Student: The target is photosystem I assembly protein Ycf3, from Pentapetalae.

Target sequence: MGRSSAQSEGNYAEALQNYYEAMRLEIDPYDRSYILYNIGLIHTSNGEHTKDLEYYCRALERNPFLPQAFNNMVVICHYVRLSPL

Starting antibody Fv: VH: EVKLVESGGGLVQPGGSLSLSCAASGFTFSDYAMTWVRQPPGKALEWLALINIKLLRETTEYSASVKGRFTISRDNSQSILYLQMNALRAEDSATYYCTRLDTETFAFEYWGQGTTLTVSS VL: DIQMTQSPASLSVSVGETVTITCRATKNIRNNLAWYQQKQGRSPQLLVYAADNLADGVPSRFSGSGSGTQFSLRINSLQSEDFGNYYCQHLGSALSTFGGGTKLEIK

The two are predicted to dock like this:
Amino acid sequence: MGRSSAQSEGNYAEALQNYYEAMRLEIDPYDRSYILYNIGLIHTSNGEHTKDLEYYCRALERNPFLPQAFNNMVVICHYVRLSPL
Amino acid sequence: EVKLVESGGGLVQPGGSLSLSCAASGFTFSDYAMTWVRQPPGKALEWLALINIKLLRETTEYSASVKGRFTISRDNSQSILYLQMNALRAEDSATYYCTRLDTETFAFEYWGQGTTLTVSS
Amino acid sequence: DIQMTQSPASLSVSVGETVTITCRATKNIRNNLAWYQQKQGRSPQLLVYAADNLADGVPSRFSGSGSGTQFSLRINSLQSEDFGNYYCQHLGSALSTFGGGTKLEIK
């Protein structure tokens, strides 16, 4: 059993709200790519791998030079793509 | 070994069109975002366009100086990058390079030798 | 758009001297900056990535430093093969931009 999941869930909701507000105010594509990446990280921490991948891909469409988002996207796509069709 | 070879440069009149190509070998072409960079004679390097990988829906981006006139595209089956250039102007005269976004450095380590475009009446 | 201001535009120096070239960004770009060398008639060659990491095969007399809005390329013990043009590049959006370049001439 790891850390308290109840506190982590509360922290995730607050963090997401803060990032959504930051994204609403931010117009620079470079800074928006980091906001999108951080939203992805929150979903990764929550085990929400459909959502985290969505946000990493959105970040990389605007900033293909973002190594952390690229590496996370590749790892998650690999696990998702291992499922047979 | 990674190789990039640009071709298709030449002499054109203002308002004309030209298509450049870049033959890629030595790596899995479809796994890499690709870019075009140009350099007018005696002047600085200028980034022009990028095309993303298939996983990222091959999204494209352009510098303001060429948006609407130039189109970047790729043929992953032949490992060829393209730049279609329309409505050419004298300021488009330059050496054009293709380069690959590297997945270890996230910079441009491999460049072609360049192909030269001259736009003059 | 993020603009990169590179200085000086040119330098004339002797072999064995130390030079520093600077690049300023119009906003915080973290460490998303690369340096390139271009010798006359040749394609650019990557020197430094992520502000301070030397690319493979680059001599240790080259070093990069800085973060945020101010960056430097330092060349210690200048060699005759180091003459040419040097460019910084912001590498953090689809609107990637180069600095204006620095021409390094050997006396």

Tutor: Every structure and binding outcome here is computed rather than measured.

Student: Numbering each chain sequentially, do VH arginine 57 to tyrosine, VH phenylalanine 106 to methionine and VL arginine 30 to isoleucine tighten binding?

Tutor: No, predicted binding is far weaker, with no reliable placement on the target. In the parent sequence, VH Arg57 and VL Arg30 form salt bridges with target Glu61 and Asp31 respectively, while VH Phe106 rests against target Phe65, Pro67 and Phe70. Disturbing any of these could matter.

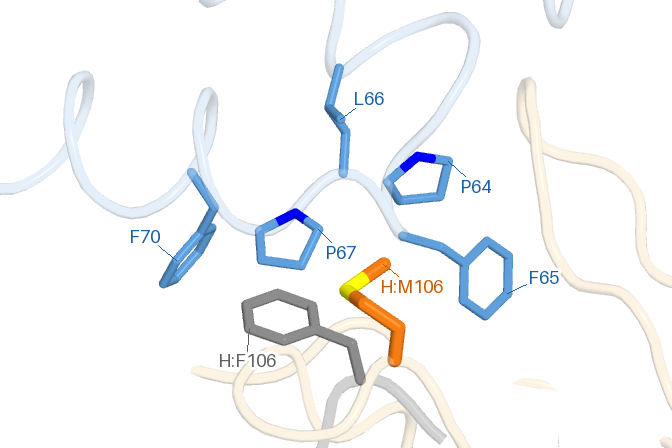
VH phenylalanine 106 to methionine, overlaid on the parent pose near target Phe65, Pro67 and Phe70, with the old side chain gray, the new orange and the target blue. The close-ups each come from a single predicted structure, whose polar contacts are dashed; the discussion ignores those that don't recur across predictions.

Student: Would VH phenylalanine 106 to methionine, VL arginine 30 to glutamate and VL serine 96 to tryptophan destabilise the complex?

Tutor: Yes, severe destabilisation is predicted, and the new contacts are uncertain. Glutamate might repel target Asp31, and tryptophan might crowd target Phe65, which the small serine touches.

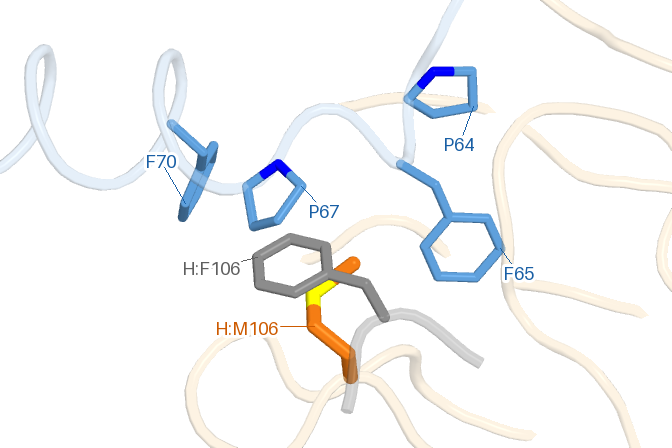
VH phenylalanine 106 to methionine, beside target Phe65, Pro67 and Phe70.

Student: Does VH threonine 103 to histidine make a weaker binder?

Tutor: No, a stronger one is predicted, and it becomes the parent sequence. Both residues contact target Phe70, but histidine's flat ring may suit that aromatic surface better. The gain comes despite VL Ser96 loosening against target Phe65.

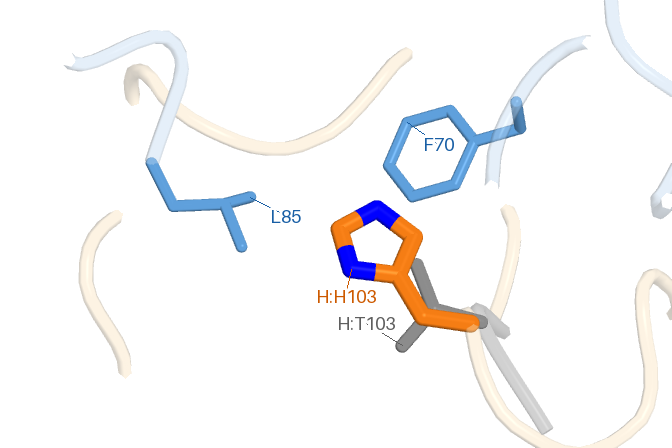
VH threonine 103 to histidine, beside target Phe70 and Leu85.

Student: Is binding tighter with VH leucine 101 to tyrosine, VH glutamate 109 to alanine and VL serine 96 to threonine?

Tutor: No, it is modelled as weaker. VH Tyr101 keeps leucine's contact with target Phe65 but loses Pro64. VL Thr96 meets that phenylalanine more fully, and VH position 109 has no lasting contact either way. Elsewhere, VH Phe106 leaves target Phe65, and VL Ile29 and Asn32 lose hydrogen bonds to target Tyr30.

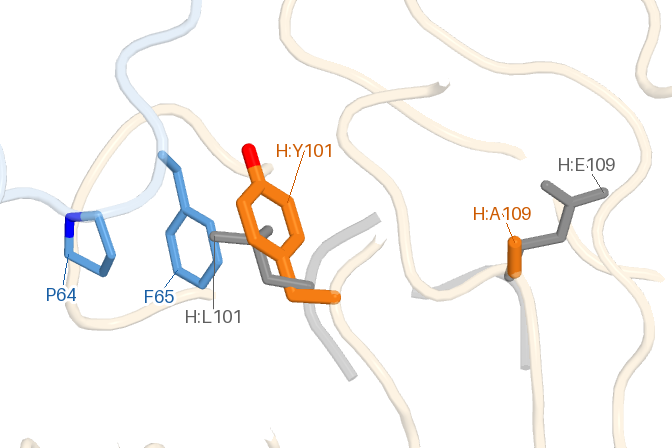
VH leucine 101 to tyrosine and glutamate 109 to alanine, with target Pro64 and Phe65.

Student: Would you expect VH asparagine 52 to aspartate, VH threonine 59 to aspartate and VL lysine 27 to leucine to destabilise the complex?

Tutor: Yes, greatly, by prediction, and no dependable arrangement emerges. VH Asn52 hydrogen-bonds to target Leu60's backbone and VH Thr59 touches target Glu61, so aspartates there may meet repulsion. Leucine also cannot keep VL Lys27's salt bridges to target Asp28 and Asp31.

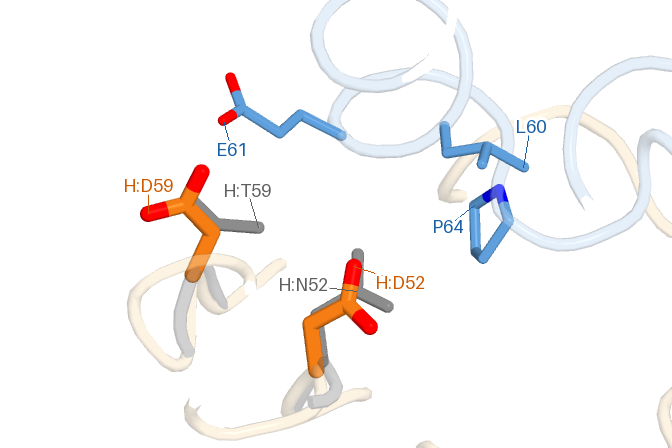
VH asparagine 52 and threonine 59 to aspartate, overlaid on the parent pose near target Leu60 and Glu61.

Student: Does VH leucine 101 to tyrosine alone weaken the binder?

Tutor: Yes, predicted binding falls sharply. Leucine fits against target Pro64 and Phe65. The larger ring may be hard to accommodate in this sequence, though its position is unresolved.

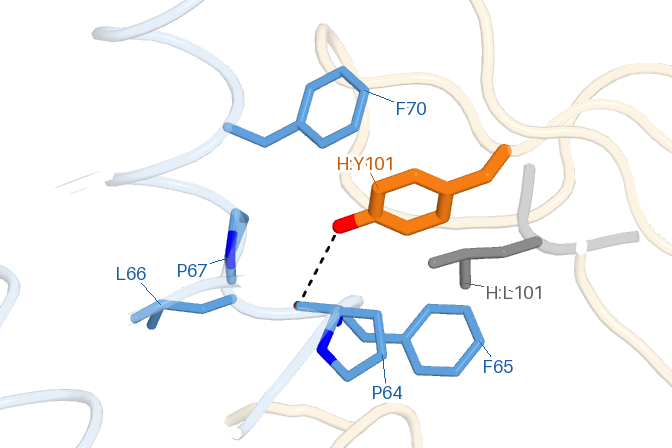
VH leucine 101 to tyrosine, beside target Pro64 and Phe65.

Student: Do VH isoleucine 53 to asparagine, VH histidine 103 to isoleucine and VL arginine 30 to tyrosine tighten binding?

Tutor: No, computed binding is much weaker, without a trustworthy structure. The design removes histidine's ring from target Phe70, changes a hydrogen-bond partner of target Tyr30, and makes VH position 53 polar beside target Met73. Their effects cannot be separated.

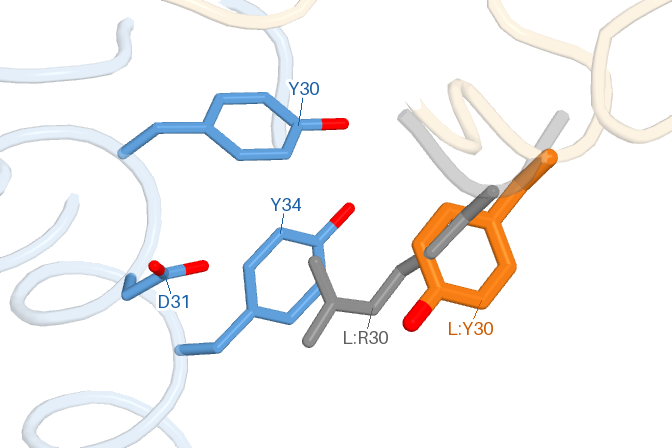
VL arginine 30 to tyrosine, beside target Tyr30, Asp31 and Tyr34.

Student: Would VH histidine 103 to valine, VL arginine 30 to histidine and VL glycine 92 to isoleucine destabilise the complex?

Tutor: Yes, it is predicted to be far less stable, with unclear geometry. The ring against target Phe70 goes again, as does the arginine by target Tyr30. VL Gly92 skims target Tyr30, Asn63 and Phe65, where isoleucine may lack room.

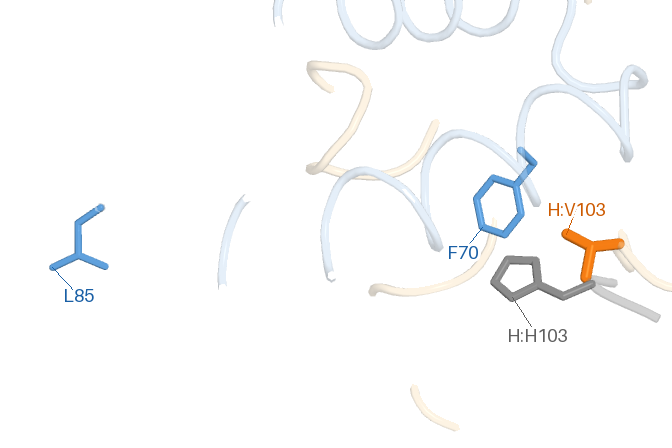
VH histidine 103 to valine, beside target Phe70 and Leu85.

Student: In VH, do leucine 50 to glutamine, phenylalanine 106 to leucine and phenylalanine 108 to methionine weaken binding?

Tutor: Yes, the expected loss is large, and the binder cannot be placed reliably. All the original residues touch target Phe65, so removing aromatic rings and adding a polar amide plausibly spoils its hydrophobic surroundings.

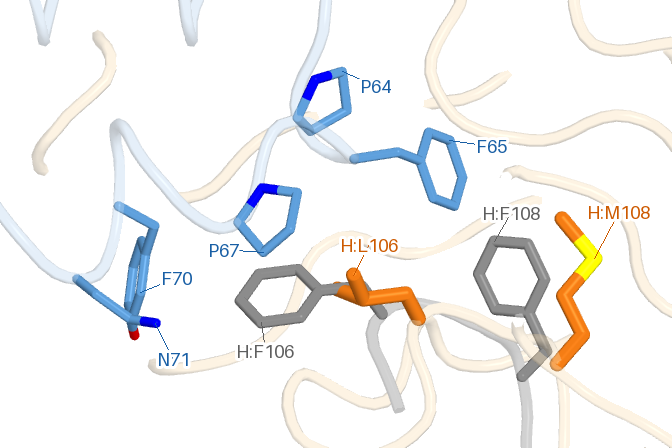
VH phenylalanine 106 to leucine and phenylalanine 108 to methionine, beside target Phe65, Pro67 and Phe70.

Student: Is binding tighter with VH leucine 56 to asparagine, VL arginine 30 to tryptophan and VL leucine 91 to methionine?

Tutor: No, it is modelled as far weaker, with no settled orientation. Polar asparagine may poorly replace VH Leu56 against target Cys57, Leu60 and Glu61. The VL replacements also reshape side chains meeting target Tyr30, Tyr34 and Phe65.

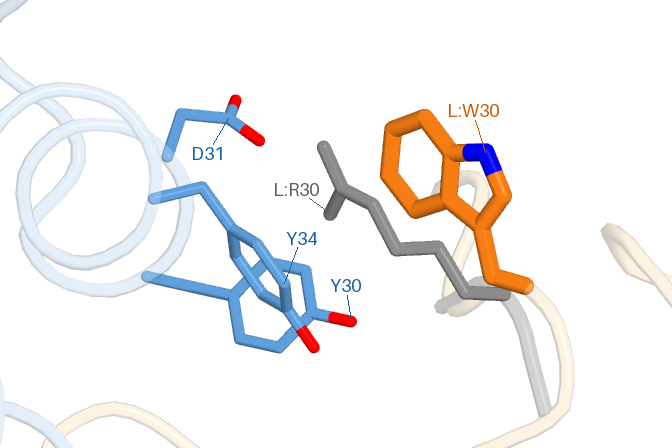
VL arginine 30 to tryptophan, overlaid on the parent pose near target Tyr30, Asp31 and Tyr34.

Student: Would VH aspartate 31 to proline, VH phenylalanine 106 to isoleucine and VL leucine 91 to arginine destabilise the complex?

Tutor: Yes, predicted stability drops steeply, leaving the contacts unknown. Arginine could bury a charge against target Phe65 just as VH position 106 loses its ring. Proline might distort the loop touching target Leu85.

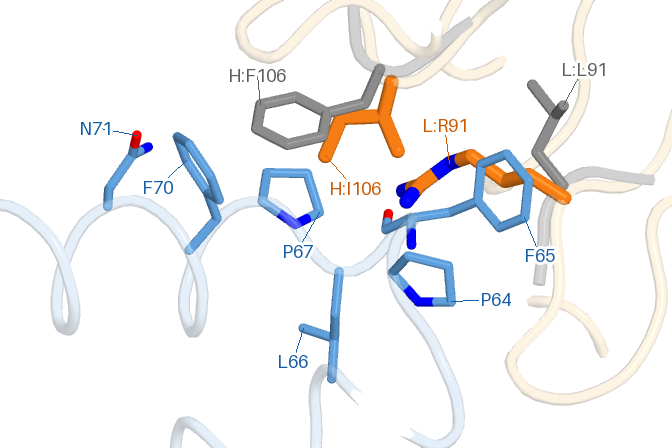
VH phenylalanine 106 to isoleucine and VL leucine 91 to arginine, overlaid on the parent pose near target Phe65 and Phe70.

Student: Do VH leucine 56 to phenylalanine, VL leucine 91 to isoleucine and VL alanine 94 to leucine make a weaker binder?

Tutor: Yes, weaker by prediction. VH Phe56 keeps leucine's contacts and adds target Met73, but VH Leu55 loses that methionine. Target Glu61 gains contacts with VH Asn52 and Arg57 while losing VH Thr59. VL Ile91 retains target Phe65, and VL Leu94 loses alanine's faint touch on target Arg62. These exchanges do not clearly explain the decline.

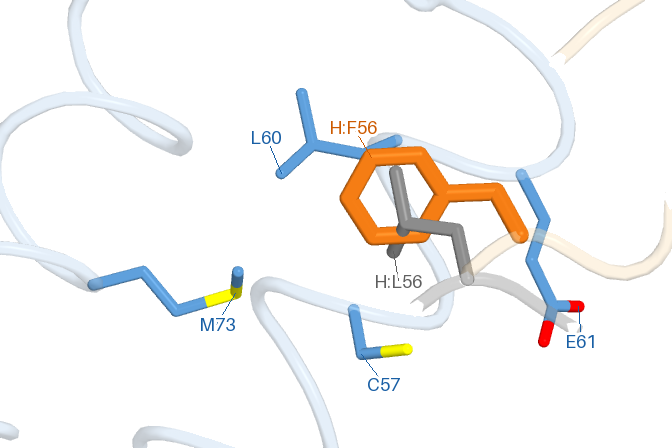
VH leucine 56 to phenylalanine, beside target Cys57, Leu60, Glu61 and Met73.

Student: In VH, do arginine 57 to histidine, leucine 101 to tyrosine and phenylalanine 106 to tryptophan tighten binding?

Tutor: No, computed binding is far weaker, and the fit is undetermined. Mostly neutral histidine probably forfeits the salt bridge to target Glu61, while the larger rings may compete for space around target Phe65.

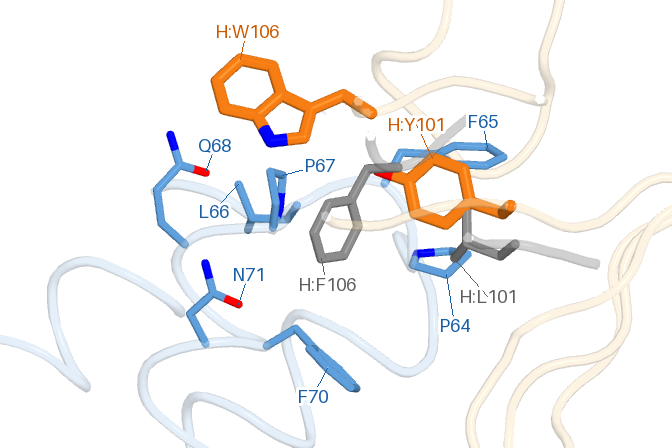
VH leucine 101 to tyrosine and phenylalanine 106 to tryptophan, beside target Pro64, Phe65 and Phe70.

Student: Would VH isoleucine 53 to methionine, VH leucine 101 to tyrosine and VL leucine 95 to threonine destabilise the complex?

Tutor: No, stabilisation is predicted, and this becomes the parent sequence. Flexible VH Met53 lies against target Phe70 and Met73, where isoleucine only grazes the latter. VH Tyr101 again keeps target Phe65 without Pro64, while VL Thr95 newly brushes that phenylalanine and VL Ser96 regains it.

VH Phe106 again leaves target Phe65, and the same hydrogen bonds to target Tyr30 disappear, so those losses seem tolerable. Since the tyrosine alone is harmful, one or both companion replacements probably make the difference.

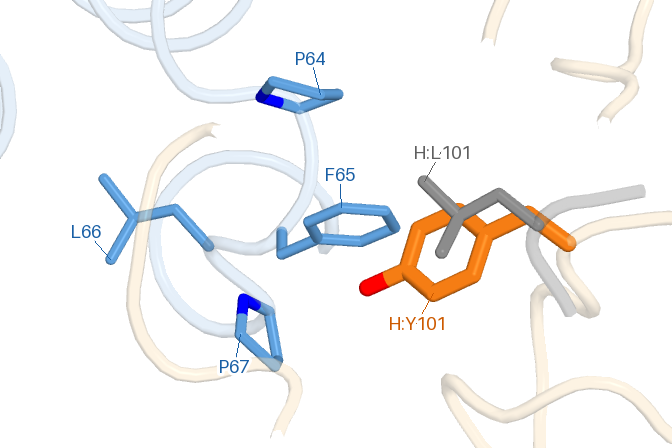
VH leucine 101 to tyrosine, beside target Pro64, Phe65, Leu66 and Pro67.

Student: Do VH leucine 56 to serine, VL asparagine 28 to arginine and VL leucine 91 to isoleucine weaken the binder?

Tutor: Yes, it is predicted to be much weaker, with no convincing placement. Serine probably cannot cover target Cys57, Leu60, Glu61 and Met73 as leucine does. The VL replacements, near target Tyr30 and Phe65, may contribute.

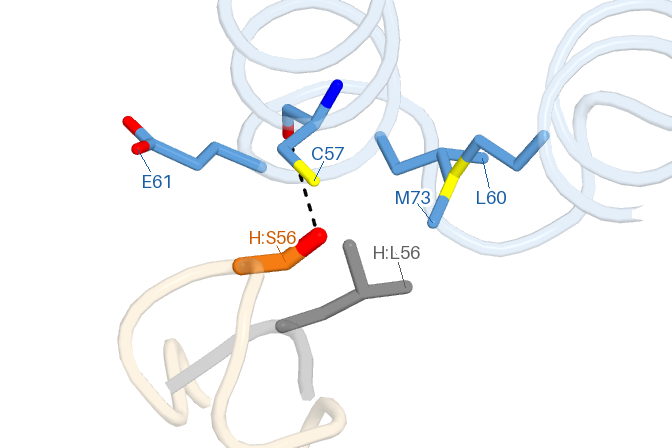
VH leucine 56 to serine, beside target Cys57, Leu60, Glu61 and Met73.

Student: Does VH glutamate 104 to lysine tighten binding?

Tutor: No, predicted binding is essentially unchanged, and the parent sequence stays. Neither residue holds a target contact, which probably explains why reversing the charge matters little.

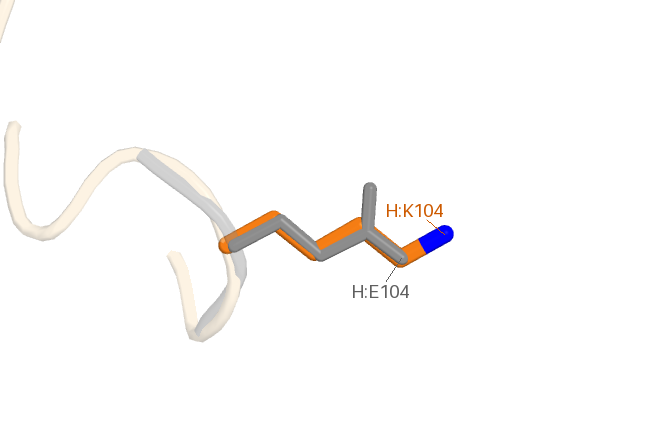
VH glutamate 104 to lysine, with no target residue near enough to draw.

Student: In VL, would arginine 30 to glycine, leucine 33 to valine and serine 96 to threonine destabilise the complex?

Tutor: No, it is modelled as more stable, and these replacements are kept. Glycine gives up arginine's hydrogen bonds to target Tyr30 and Tyr34. VL position 33 has no lasting target contact either way, and VL Thr96 meets target Phe65 as serine does. The contacts do not explain the gain.

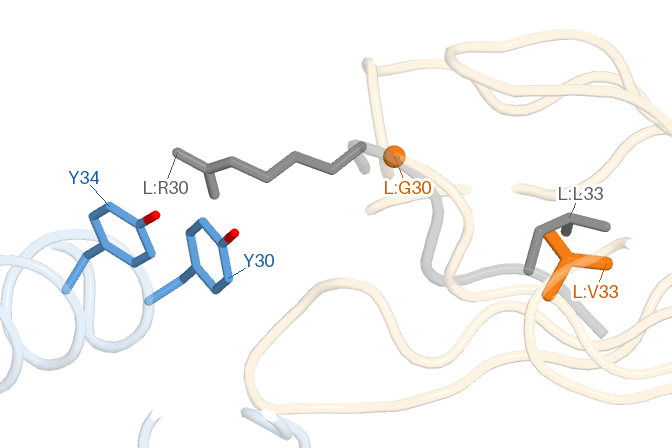
VL arginine 30 to glycine and leucine 33 to valine, with target Tyr30 and Tyr34.

Student: Which design is best overall?

Tutor: The one carrying VH Met53, Tyr101 and His103 with VL Gly30, Val33, Thr95 and Thr96. Its predicted binding is far better than the starting design's, with moderate confidence in the interface.

Its sequence: VH: EVKLVESGGGLVQPGGSLSLSCAASGFTFSDYAMTWVRQPPGKALEWLALINMKLLRETTEYSASVKGRFTISRDNSQSILYLQMNALRAEDSATYYCTRYDHETFAFEYWGQGTTLTVSS VL: DIQMTQSPASLSVSVGETVTITCRATKNIGNNVAWYQQKQGRSPQLLVYAADNLADGVPSRFSGSGSGTQFSLRINSLQSEDFGNYYCQHLGSATTTFGGGTKLEIK

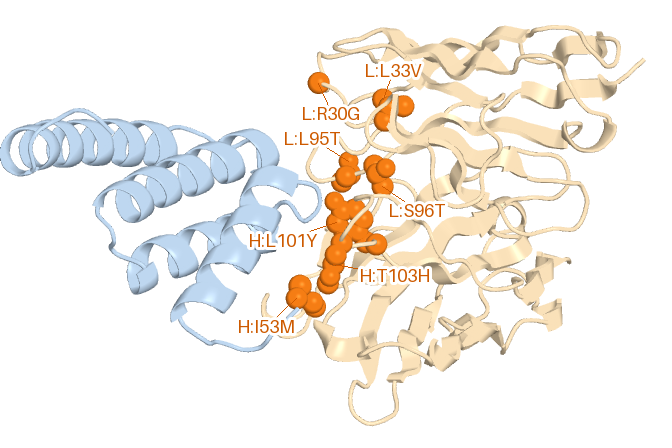
The whole final complex, with the target pale blue, the binder pale orange and replaced side chains as orange spheres.

Student: What does this target want from a binder?

Tutor: The predictions favor a largely hydrophobic enclosure for target Phe65, built from VH Leu50, Tyr101 and Phe108 with VL Leu91 and small Thr96. They favor rings at VH 103 and 106 against target Phe70, and leucines at VH 55 and 56 by target Met73. Polar anchors come from VH Asn52 at target Leu60's backbone and VH Arg57 and Thr59 at target Glu61. The initial VL contacts around target Tyr30 appear dispensable.

They disfavor acidic residues near target Glu61, polar residues at VH 56, and charge or indiscriminate bulk around target Phe65, though these lessons mostly rest on combined replacements. VH Tyr101 is favored only alongside VH Met53 and VL Thr95, so judge each side chain in the context of its sequence.